The target is a Pseudomonas protein of the peptidase inhibitor I78 family, or possibly one domain of it. Its site, approached here by a nanobody, comprises two helical stretches and the adjoining loops.

Target sequence: MTNDILAPARHVIGSRYVESVKPYILELTGLAIAVGPKDITTMDIRTDRVIIQADDEGVIQGLRIS

Starting nanobody: EVQLLESGGGLVQPGGSLRLSCAASGFTVRNHAFSWVRQAPGKGPEWVSGITKRRGRTYYADSVKGRFTISRDNSKNTLYLQMNSLRAEDTAVYYCAKDSPYYYEDDPDAYRGQGTLVTVSS

Backbone model:
């Protein structure tokens, strides 16, 4: 794994998404915006926003900056 | 070398309490974020709780909020998970997981311990 500003938070992957995980992820990464798997977000591309991806059961499958 | 060793698991009745420990060696727990993650038989891992580095802000999954407390004792280089009001659905192997600073191919499992089994049953 290369240097990765999301790396401090990747240990949450495999856990069910809850709103309280957003501030945890933001604190760990220093990013400004966290978008949950069901949240509506803008169509732009940002470098300060983490997208939290989850499966149909709400389990976090990935984190991406977009 | 970096190591995490979970302990404190066991058999407990519903409504009971346990405290899990995660003893760390090879690094200073103050400088890292940690989570407790659990895996019930036949299921994928589930994030339970997290604690940030240094100031130690704490975060919890809704399923455990109000019942579980994550903490850190820097003098003992150890993380804890206090589990109260245990339920059968809390039965799982519990792992402590250290944050990932950046990619190292040589040691992909260095960030999680072996796990400790908690069984909640009558």
């Amino acid at each position: 794994m290369t240097n990765d500003i999301l790396a401090p938070a990747r240990h949450v992957i495999g856990s069910r998404y809850v709103e309280s995980v957003k501030p945890y992820i933001l604190e760990l990464t220093g990013l400004a915006i966290a978008v949950g798997p069901k949240d509506i977000t803008t169509m732009d591309i940002r470098t300060d926003r983490v997208i939290i991806q989850a499966d149909d059961e709400g389990v976090i499958q990935g984190l991406r900056i977009s | 070398e970096v190591q995490l060793l979970e302990s404190g698991g066991g058999l407990v009745q519903p409504g009971g309490s346990l405290r899990l420990s995660c003893a760390a060696s090879g690094f200073t727990v103050r400088n890292h974020a940690f989570s407790w993650v659990r895996q019930a038989p036949g299921k994928g891992p589930e994030w339970v709780s997290g604690i940030t580095k240094r100031r130690g802000r704490t975060y919890y999954a809704d399923s455990v909020k109000g019942r579980f407390t994550i903490s850190r004792d820097n003098s003992k280089n150890t993380l804890y998970l206090q589990m109260n009001s245990l339920r059968a659905e809390d039965t799982a192997v519990y792992y402590c997981a250290k944050d990932s600073p950046y990619y190292y191919e040589d040691d992909p499992d260095a960030y999680r311990g072996q796990g400790t089994l908690v069984t909640v049953s009558s």

Residues are numbered sequentially along each chain, not by an antibody scheme. Every structure and binding outcome here is a computed prediction, not a measurement.

At the start, the target's Tyr24 forms hydrogen bonds with the binder's Phe34 backbone and Ser35, and rests against the binder's Trp47, Thr52 and Tyr59. Binder Ser35 also hydrogen-bonds to target His11, and binder Glu46 forms a salt bridge with target Arg16. Each variant is built on the template, meaning the best design so far, and compared with it.

## Variant 1: positions 50 and 102

Given p.Gly50Trp and p.Tyr102Glu, predicted binding to the target drops sharply. In the template, Gly50 of CDR2 grazes target Tyr24, while Tyr102 of CDR3 brushes the target's first three residues. The variant yields no reliable pose, so its new contacts are unknown. Tryptophan may need room that glycine never did, although the added charge could also matter. The starting design remains the template.

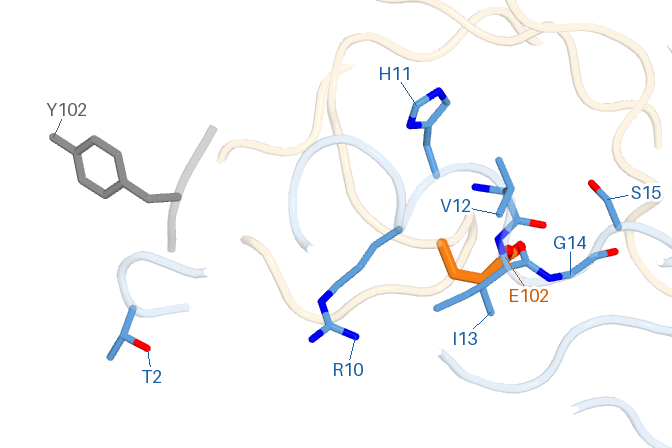
The p.Tyr102Glu substitution is overlaid on the template's pose, with the old side chain gray, the new one orange, and target residues including Thr2, Arg10 and His11 blue. In every panel, a dashed line is a polar contact in that particular model; some don't hold up in repeat predictions, and the text doesn't count them.

## Variant 2: positions 50 and 100

Following p.Gly50Ile and p.Ser100Asp, the target is predicted to be bound far worse than by the template. Isoleucine adds a branched side chain near target Tyr24, and aspartate puts a charge where Ser100 of CDR3 lies against target Ala7. No convincing complex emerges. Crowding and the cost of placing a carboxylate against a nonpolar surface are both plausible causes, and neither substitution is kept.

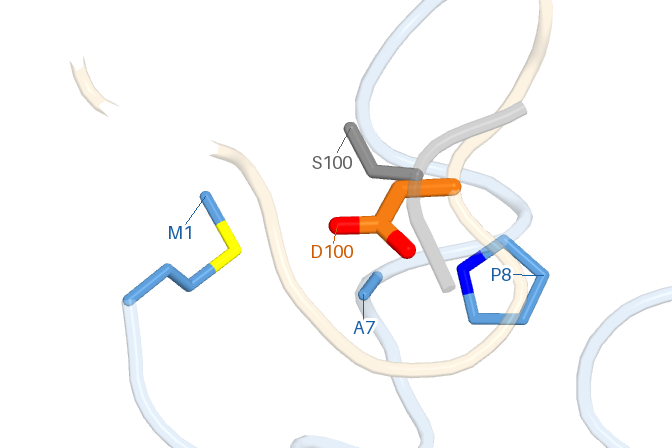
The p.Ser100Asp substitution is overlaid on the template's pose with target Met1, Ala7 and Pro8.

## Variant 3: positions 101 and 104

It seems that p.Pro101Gly and p.Tyr104Asp, when placed in the template, are favorable to predicted binding. The old CDR3 residues are peripheral, with Pro101 just reaching target Ala7 and Tyr104 just reaching target Met1. Neither replacement holds a lasting contact. Elsewhere, binder Tyr59 gains packing against target Glu27, while binder Thr52 and Tyr103 lose theirs against target Tyr24 and Thr2, respectively.

These contacts do not readily explain the gain. Exchanging rigid proline for flexible glycine might let the loop settle differently, but its effect cannot be separated from that of the aspartate. Both substitutions enter the template.

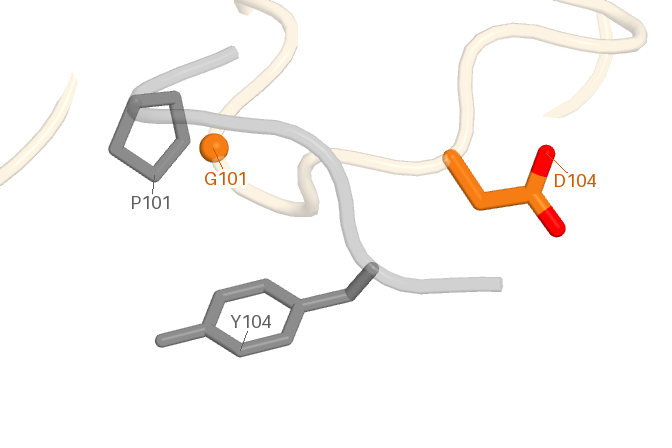
The p.Pro101Gly and p.Tyr104Asp substitutions are shown, with no target residue near enough to draw.

## Variant 4: positions 33 and 59

Given p.Ala33Met and p.Tyr59Val, the model expects greatly diminished binding. Ala33 of CDR1 sits lightly among target Pro8, His11, Tyr24 and Leu28, where a long methionine may not fit. Tyr59 of CDR2 spreads its ring across target Pro23, Tyr24 and Glu27, a surface valine is probably too short to cover. With no dependable pose, either could be responsible, and the template stands.

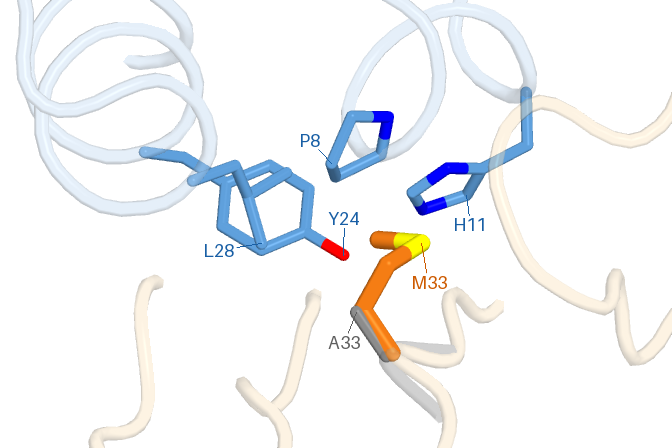
The p.Ala33Met substitution is overlaid on the template's pose among target Pro8, His11, Tyr24 and Leu28.

## Variant 5: positions 59 and 99

Computed affinity following p.Tyr59Trp and p.Asp99Thr turns out much lower. Tryptophan keeps binder position 59 aromatic but enlarges the ring that faces target Pro23, Tyr24 and Glu27. Asp99 of CDR3 nestles against target Pro8 and His11, and threonine changes both its shape and its charge. The variant cannot be placed with confidence, which suggests that at least one of these patches is disturbed. Both substitutions are discarded.

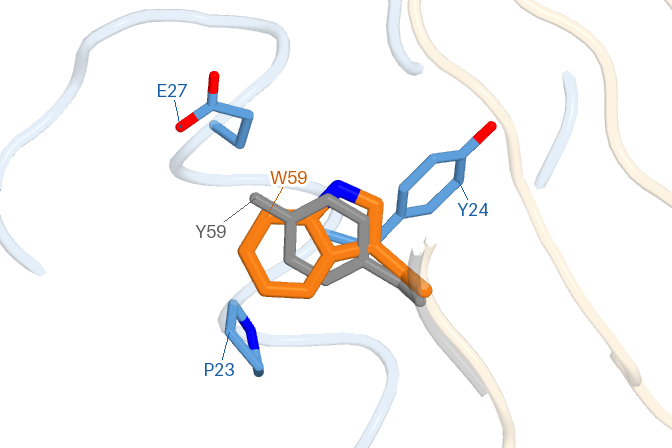
The p.Tyr59Trp substitution appears with target Pro23, Tyr24 and Glu27.

## Variant 6: positions 59 and 100

The variant carrying p.Tyr59Leu and p.Ser100Tyr is predicted to leave the nanobody far less able to bind. Leucine is hydrophobic, but lacks the flat face that binder Tyr59 offers to target Pro23 and Tyr24. Binder Ser100 only skims target Ala7 in this template, and a bulky tyrosine may be hard to accommodate there. No trustworthy pose distinguishes these explanations, and the template is unchanged.

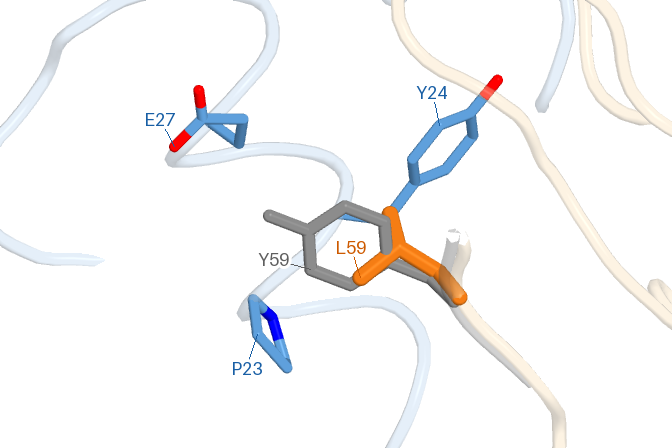
The p.Tyr59Leu substitution is overlaid on the template's pose beside target Pro23, Tyr24 and Glu27.

## Variant 7: positions 35 and 99

With p.Ser35Gly and p.Asp99Arg, modelled binding falls steeply. Ser35 of CDR1 links target His11 and Tyr24 through hydrogen bonds, and glycine has no hydroxyl to offer them. Arginine reverses the charge of binder Asp99 and adds length beside target Pro8 and His11, where nearby target Arg10 might repel it. Either change could account for the lack of a credible complex, and neither is carried forward.

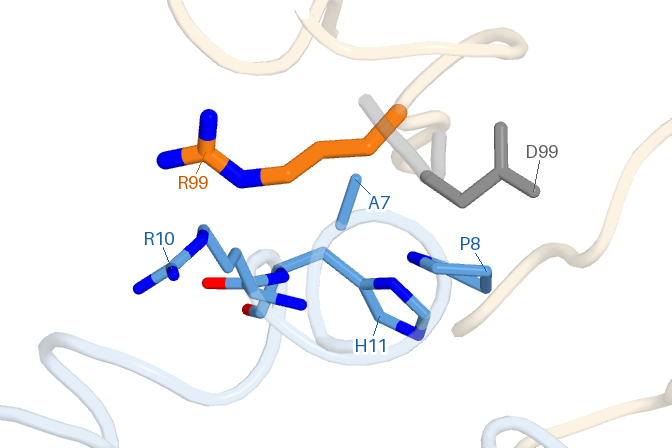
The p.Asp99Arg substitution appears with target Ala7, Pro8, Arg10 and His11.

## Variant 8: positions 33 and 98

After p.Ala33Trp and p.Lys98Asn, the target is expected to be bound much more weakly than by the template. Lys98 of CDR3 has only a glancing contact with target His11, whereas binder Ala33 is bordered by both helical stretches. Overfilling that space would fit the earlier methionine result. However, the pose is uncertain, and losing the lysine could also unsettle the base of CDR3. The template is retained.

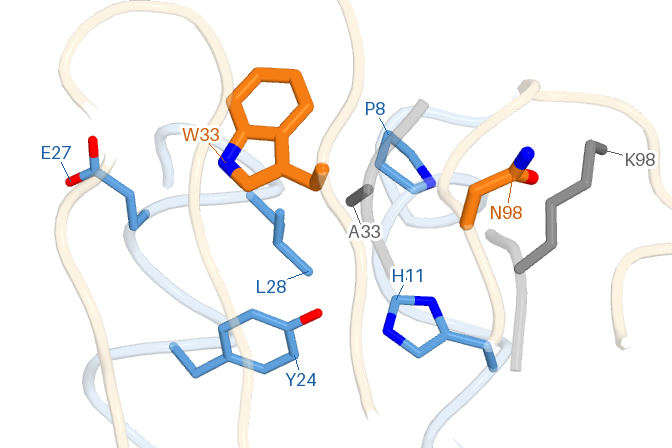
The p.Ala33Trp and p.Lys98Asn substitutions appear with target Pro8, His11, Tyr24, Glu27 and Leu28.

## Variant 9: positions 59 and 109

Placed in the template, p.Tyr59Phe and p.Asp109Phe appear favorable to modelled binding. Binder Phe59 lacks tyrosine's hydroxyl yet still lies against target Pro23, Tyr24 and Glu27, suggesting that the ring is what matters. In CDR3, Asp109 has no persistent partner, while its replacement Phe109 lightly touches target His11 and Ile13. Neighboring binder Pro108 also comes to rest on target Ile13. Extra nonpolar contact may help, though neither substitution can be credited alone. Both join the template.

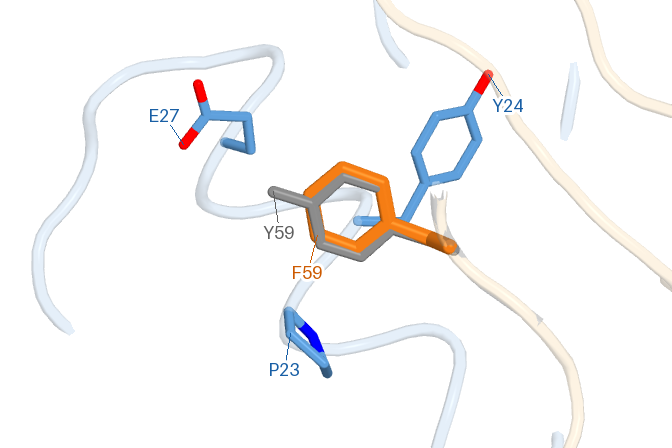
The p.Tyr59Phe substitution appears with target Pro23, Tyr24 and Glu27.

## Variant 10: positions 35 and 102

For p.Ser35Asp with p.Tyr102Gln, the model expects severely diminished binding. Binder Asp35 keeps serine's hydrogen bonds to target His11 and Tyr24 and also presses against both. Binder Gln102 gives up tyrosine's faint contact with target Ala7, and binder Asp99 loses its packing against target Pro8. Preserved hydrogen bonds do not guarantee a good outcome, and here stripping water from a carboxylate may cost more than the bonds repay. The template keeps Ser35 and Tyr102.

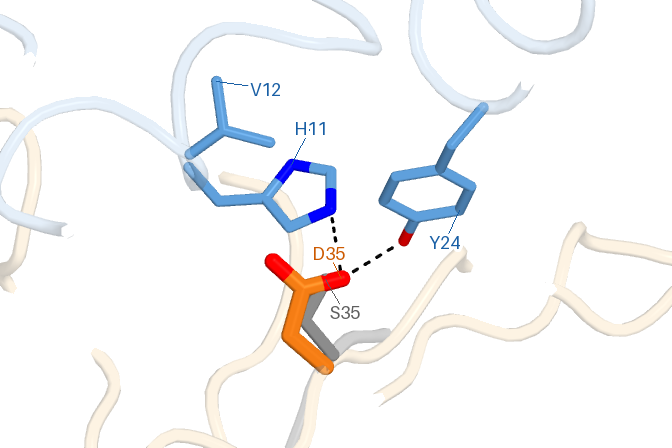
The p.Ser35Asp substitution appears with target His11, Val12 and Tyr24.

## Variant 11: positions 50 and 99

Predicted affinity after p.Gly50Asp and p.Asp99Gly comes out far lower. The first substitution introduces a charged group where the binder's glycine approaches target Tyr24. The second deletes the side chain that meets target Pro8 and His11. The pair may crowd one spot while hollowing out another, though no reliable structure confirms this. Neither is adopted.

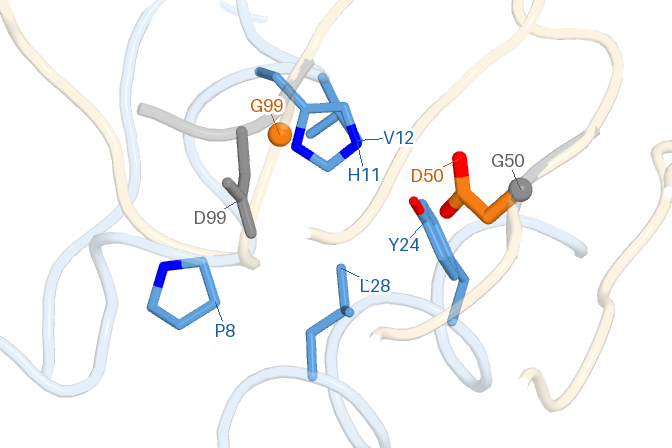
The p.Gly50Asp and p.Asp99Gly substitutions are overlaid on the template's pose with target Pro8, His11, Val12, Tyr24 and Leu28.

## Variant 12: positions 50 and 109

Combining p.Gly50Met with p.Phe109Gln is expected to leave the nanobody much less able to bind. Glutamine replaces the binder's ring near target His11 and Ile13 with a polar amide. Methionine is flexible and nonpolar, often a good neighbor for a ring like target Tyr24, yet the complex cannot be modelled convincingly. If binder position 50 is responsible, the likely obstacle is space more than polarity. The template stays the same.

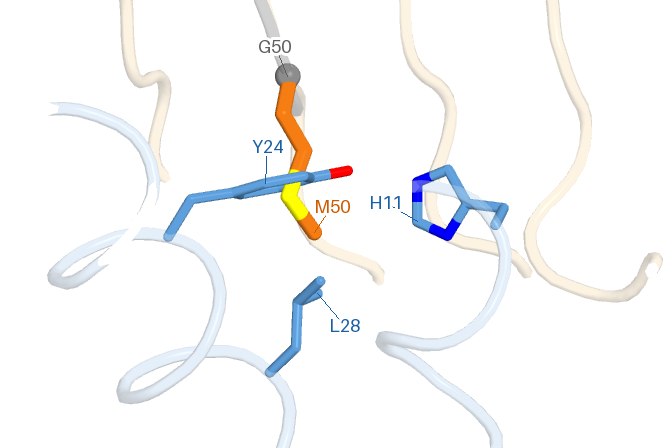
The p.Gly50Met substitution is overlaid on the template's pose with target His11, Tyr24 and Leu28.

## Variant 13: positions 50 and 59

Given p.Gly50Glu and p.Phe59Tyr, computed binding drops markedly. No dependable pose is found, even though binder Tyr59 fits against target Pro23, Tyr24 and Glu27 in an earlier template. Suspicion therefore falls mainly on the glutamate, which brings both bulk and charge toward target Tyr24. The template keeps Gly50 and Phe59.

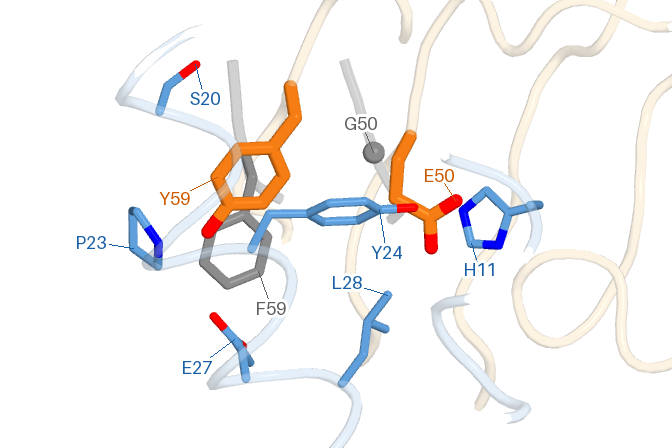
The p.Phe59Tyr and p.Gly50Glu substitutions appear with target residues including His11, Pro23, Tyr24 and Glu27.

## Variant 14: positions 59 and 108

Following p.Phe59Trp and p.Pro108Ala, the target is predicted to be held far less well than by the template. Binder Trp59 still meets target Pro23, Tyr24 and Glu27. Binder Ala108, however, loses proline's packing against target Ile13 and merely brushes target Arg10. That loss, a looser CDR3 or a poorer fit of the larger ring could each contribute. Both substitutions are dropped.

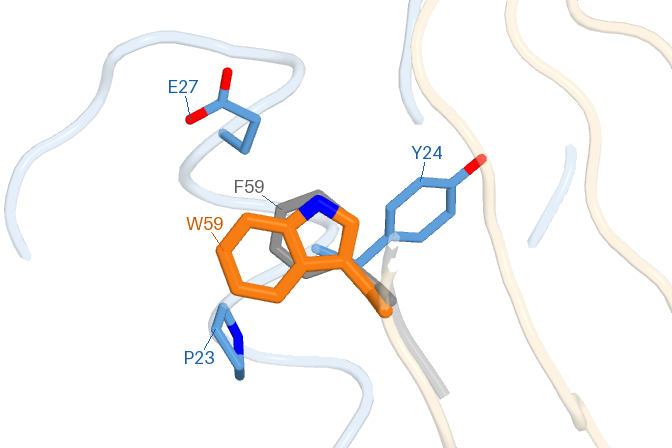
The p.Phe59Trp substitution appears with target Pro23, Tyr24 and Glu27.

## Variant 15: positions 28 and 52

Adding p.Thr28Ala and p.Thr52Gln to the template seems to benefit predicted binding. Position 28 of CDR1 has no stable target contact before or after. In CDR2, Thr52 leans on target Leu28, while its longer replacement Gln52 lies against both that residue and target Glu27. It also forms hydrogen bonds with that glutamate, including to its backbone, although binder Arg57 loses its packing there. Glutamine's reach and amide group are the likelier source of the gain, but it is not tested alone. Both substitutions are carried forward.

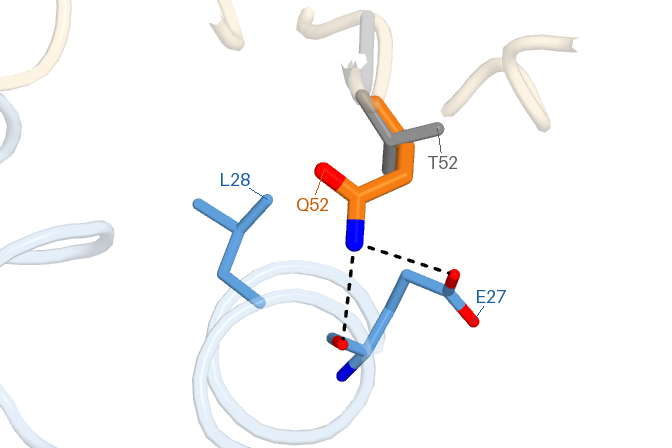
The p.Thr52Gln substitution appears with target Glu27 and Leu28.

## Variant 16: positions 34 and 99

With p.Phe34Val and p.Asp99Gly, the model expects strongly reduced binding. Phe34 of CDR1 hydrogen-bonds to target Tyr24 through its backbone. Valine could do the same, but a smaller side chain may alter the packing that holds this backbone in place. Glycine again removes the side chain of binder Asp99, which rests on target Pro8. Without a reliable pose the cause remains open, and the template is kept.

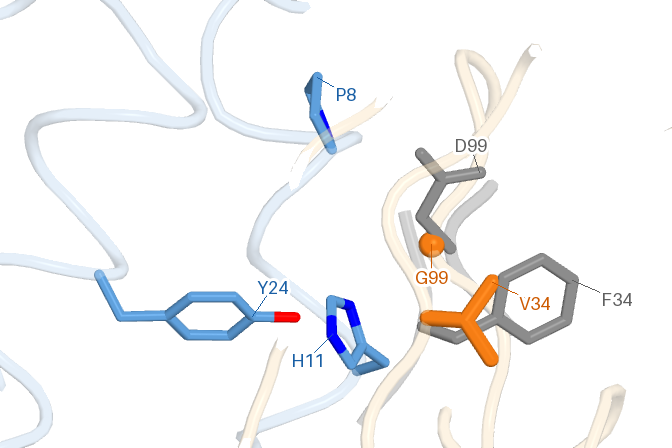
The p.Asp99Gly and p.Phe34Val substitutions appear with target Pro8, His11 and Tyr24.

## The resulting design and its lessons

The best design is variant 15, which carries p.Thr28Ala, p.Thr52Gln, p.Tyr59Phe, p.Pro101Gly, p.Tyr104Asp and p.Asp109Phe. It is predicted to bind far better than the starting nanobody, with moderate confidence in the modelled interface.

Final sequence: EVQLLESGGGLVQPGGSLRLSCAASGFAVRNHAFSWVRQAPGKGPEWVSGIQKRRGRTFYADSVKGRFTISRDNSKNTLYLQMNSLRAEDTAVYYCAKDSGYYDEDDPFAYRGQGTLVTVSS

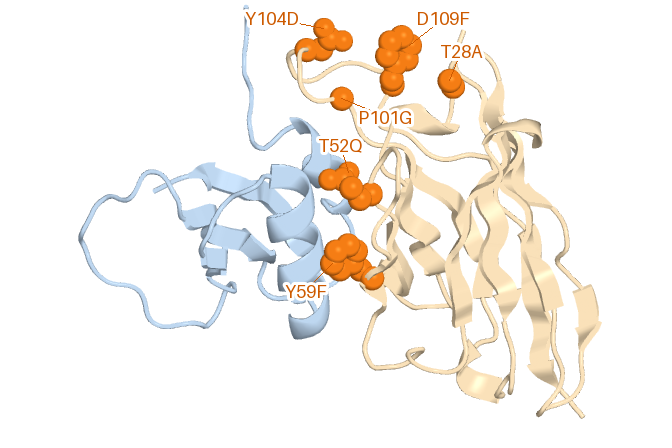
The whole final complex is shown with the target pale blue, the binder pale orange and the side chains that differ from the start as orange spheres.

The predictions favor small binder residues around target His11 and Tyr24, namely Ala33, a neutral hydrogen-bonding Ser35 and especially Gly50. Along target Pro23 to Leu28, they favor a single aromatic ring at binder position 59 and glutamine's long polar side chain at 52. In CDR3, they favor keeping Asp99 against target Pro8, and nonpolar Pro108 and Phe109 near target Ile13.

Several binder residues that are never varied also carry the final modelled interface. Framework Trp47 covers target Val18, Ser20, Val21 and Tyr24, while binder Glu46, Arg57 and Asp106 form salt bridges with target Arg16, Glu27 and Arg10, respectively.

Because substitutions always come in pairs, each single-position preference is an inference. On that footing, the predictions argue against adding a side chain at binder position 50, enlarging 33, shrinking 34, charging 35 or removing its hydroxyl, putting an aliphatic or larger aromatic group at 59, and replacing Asp99.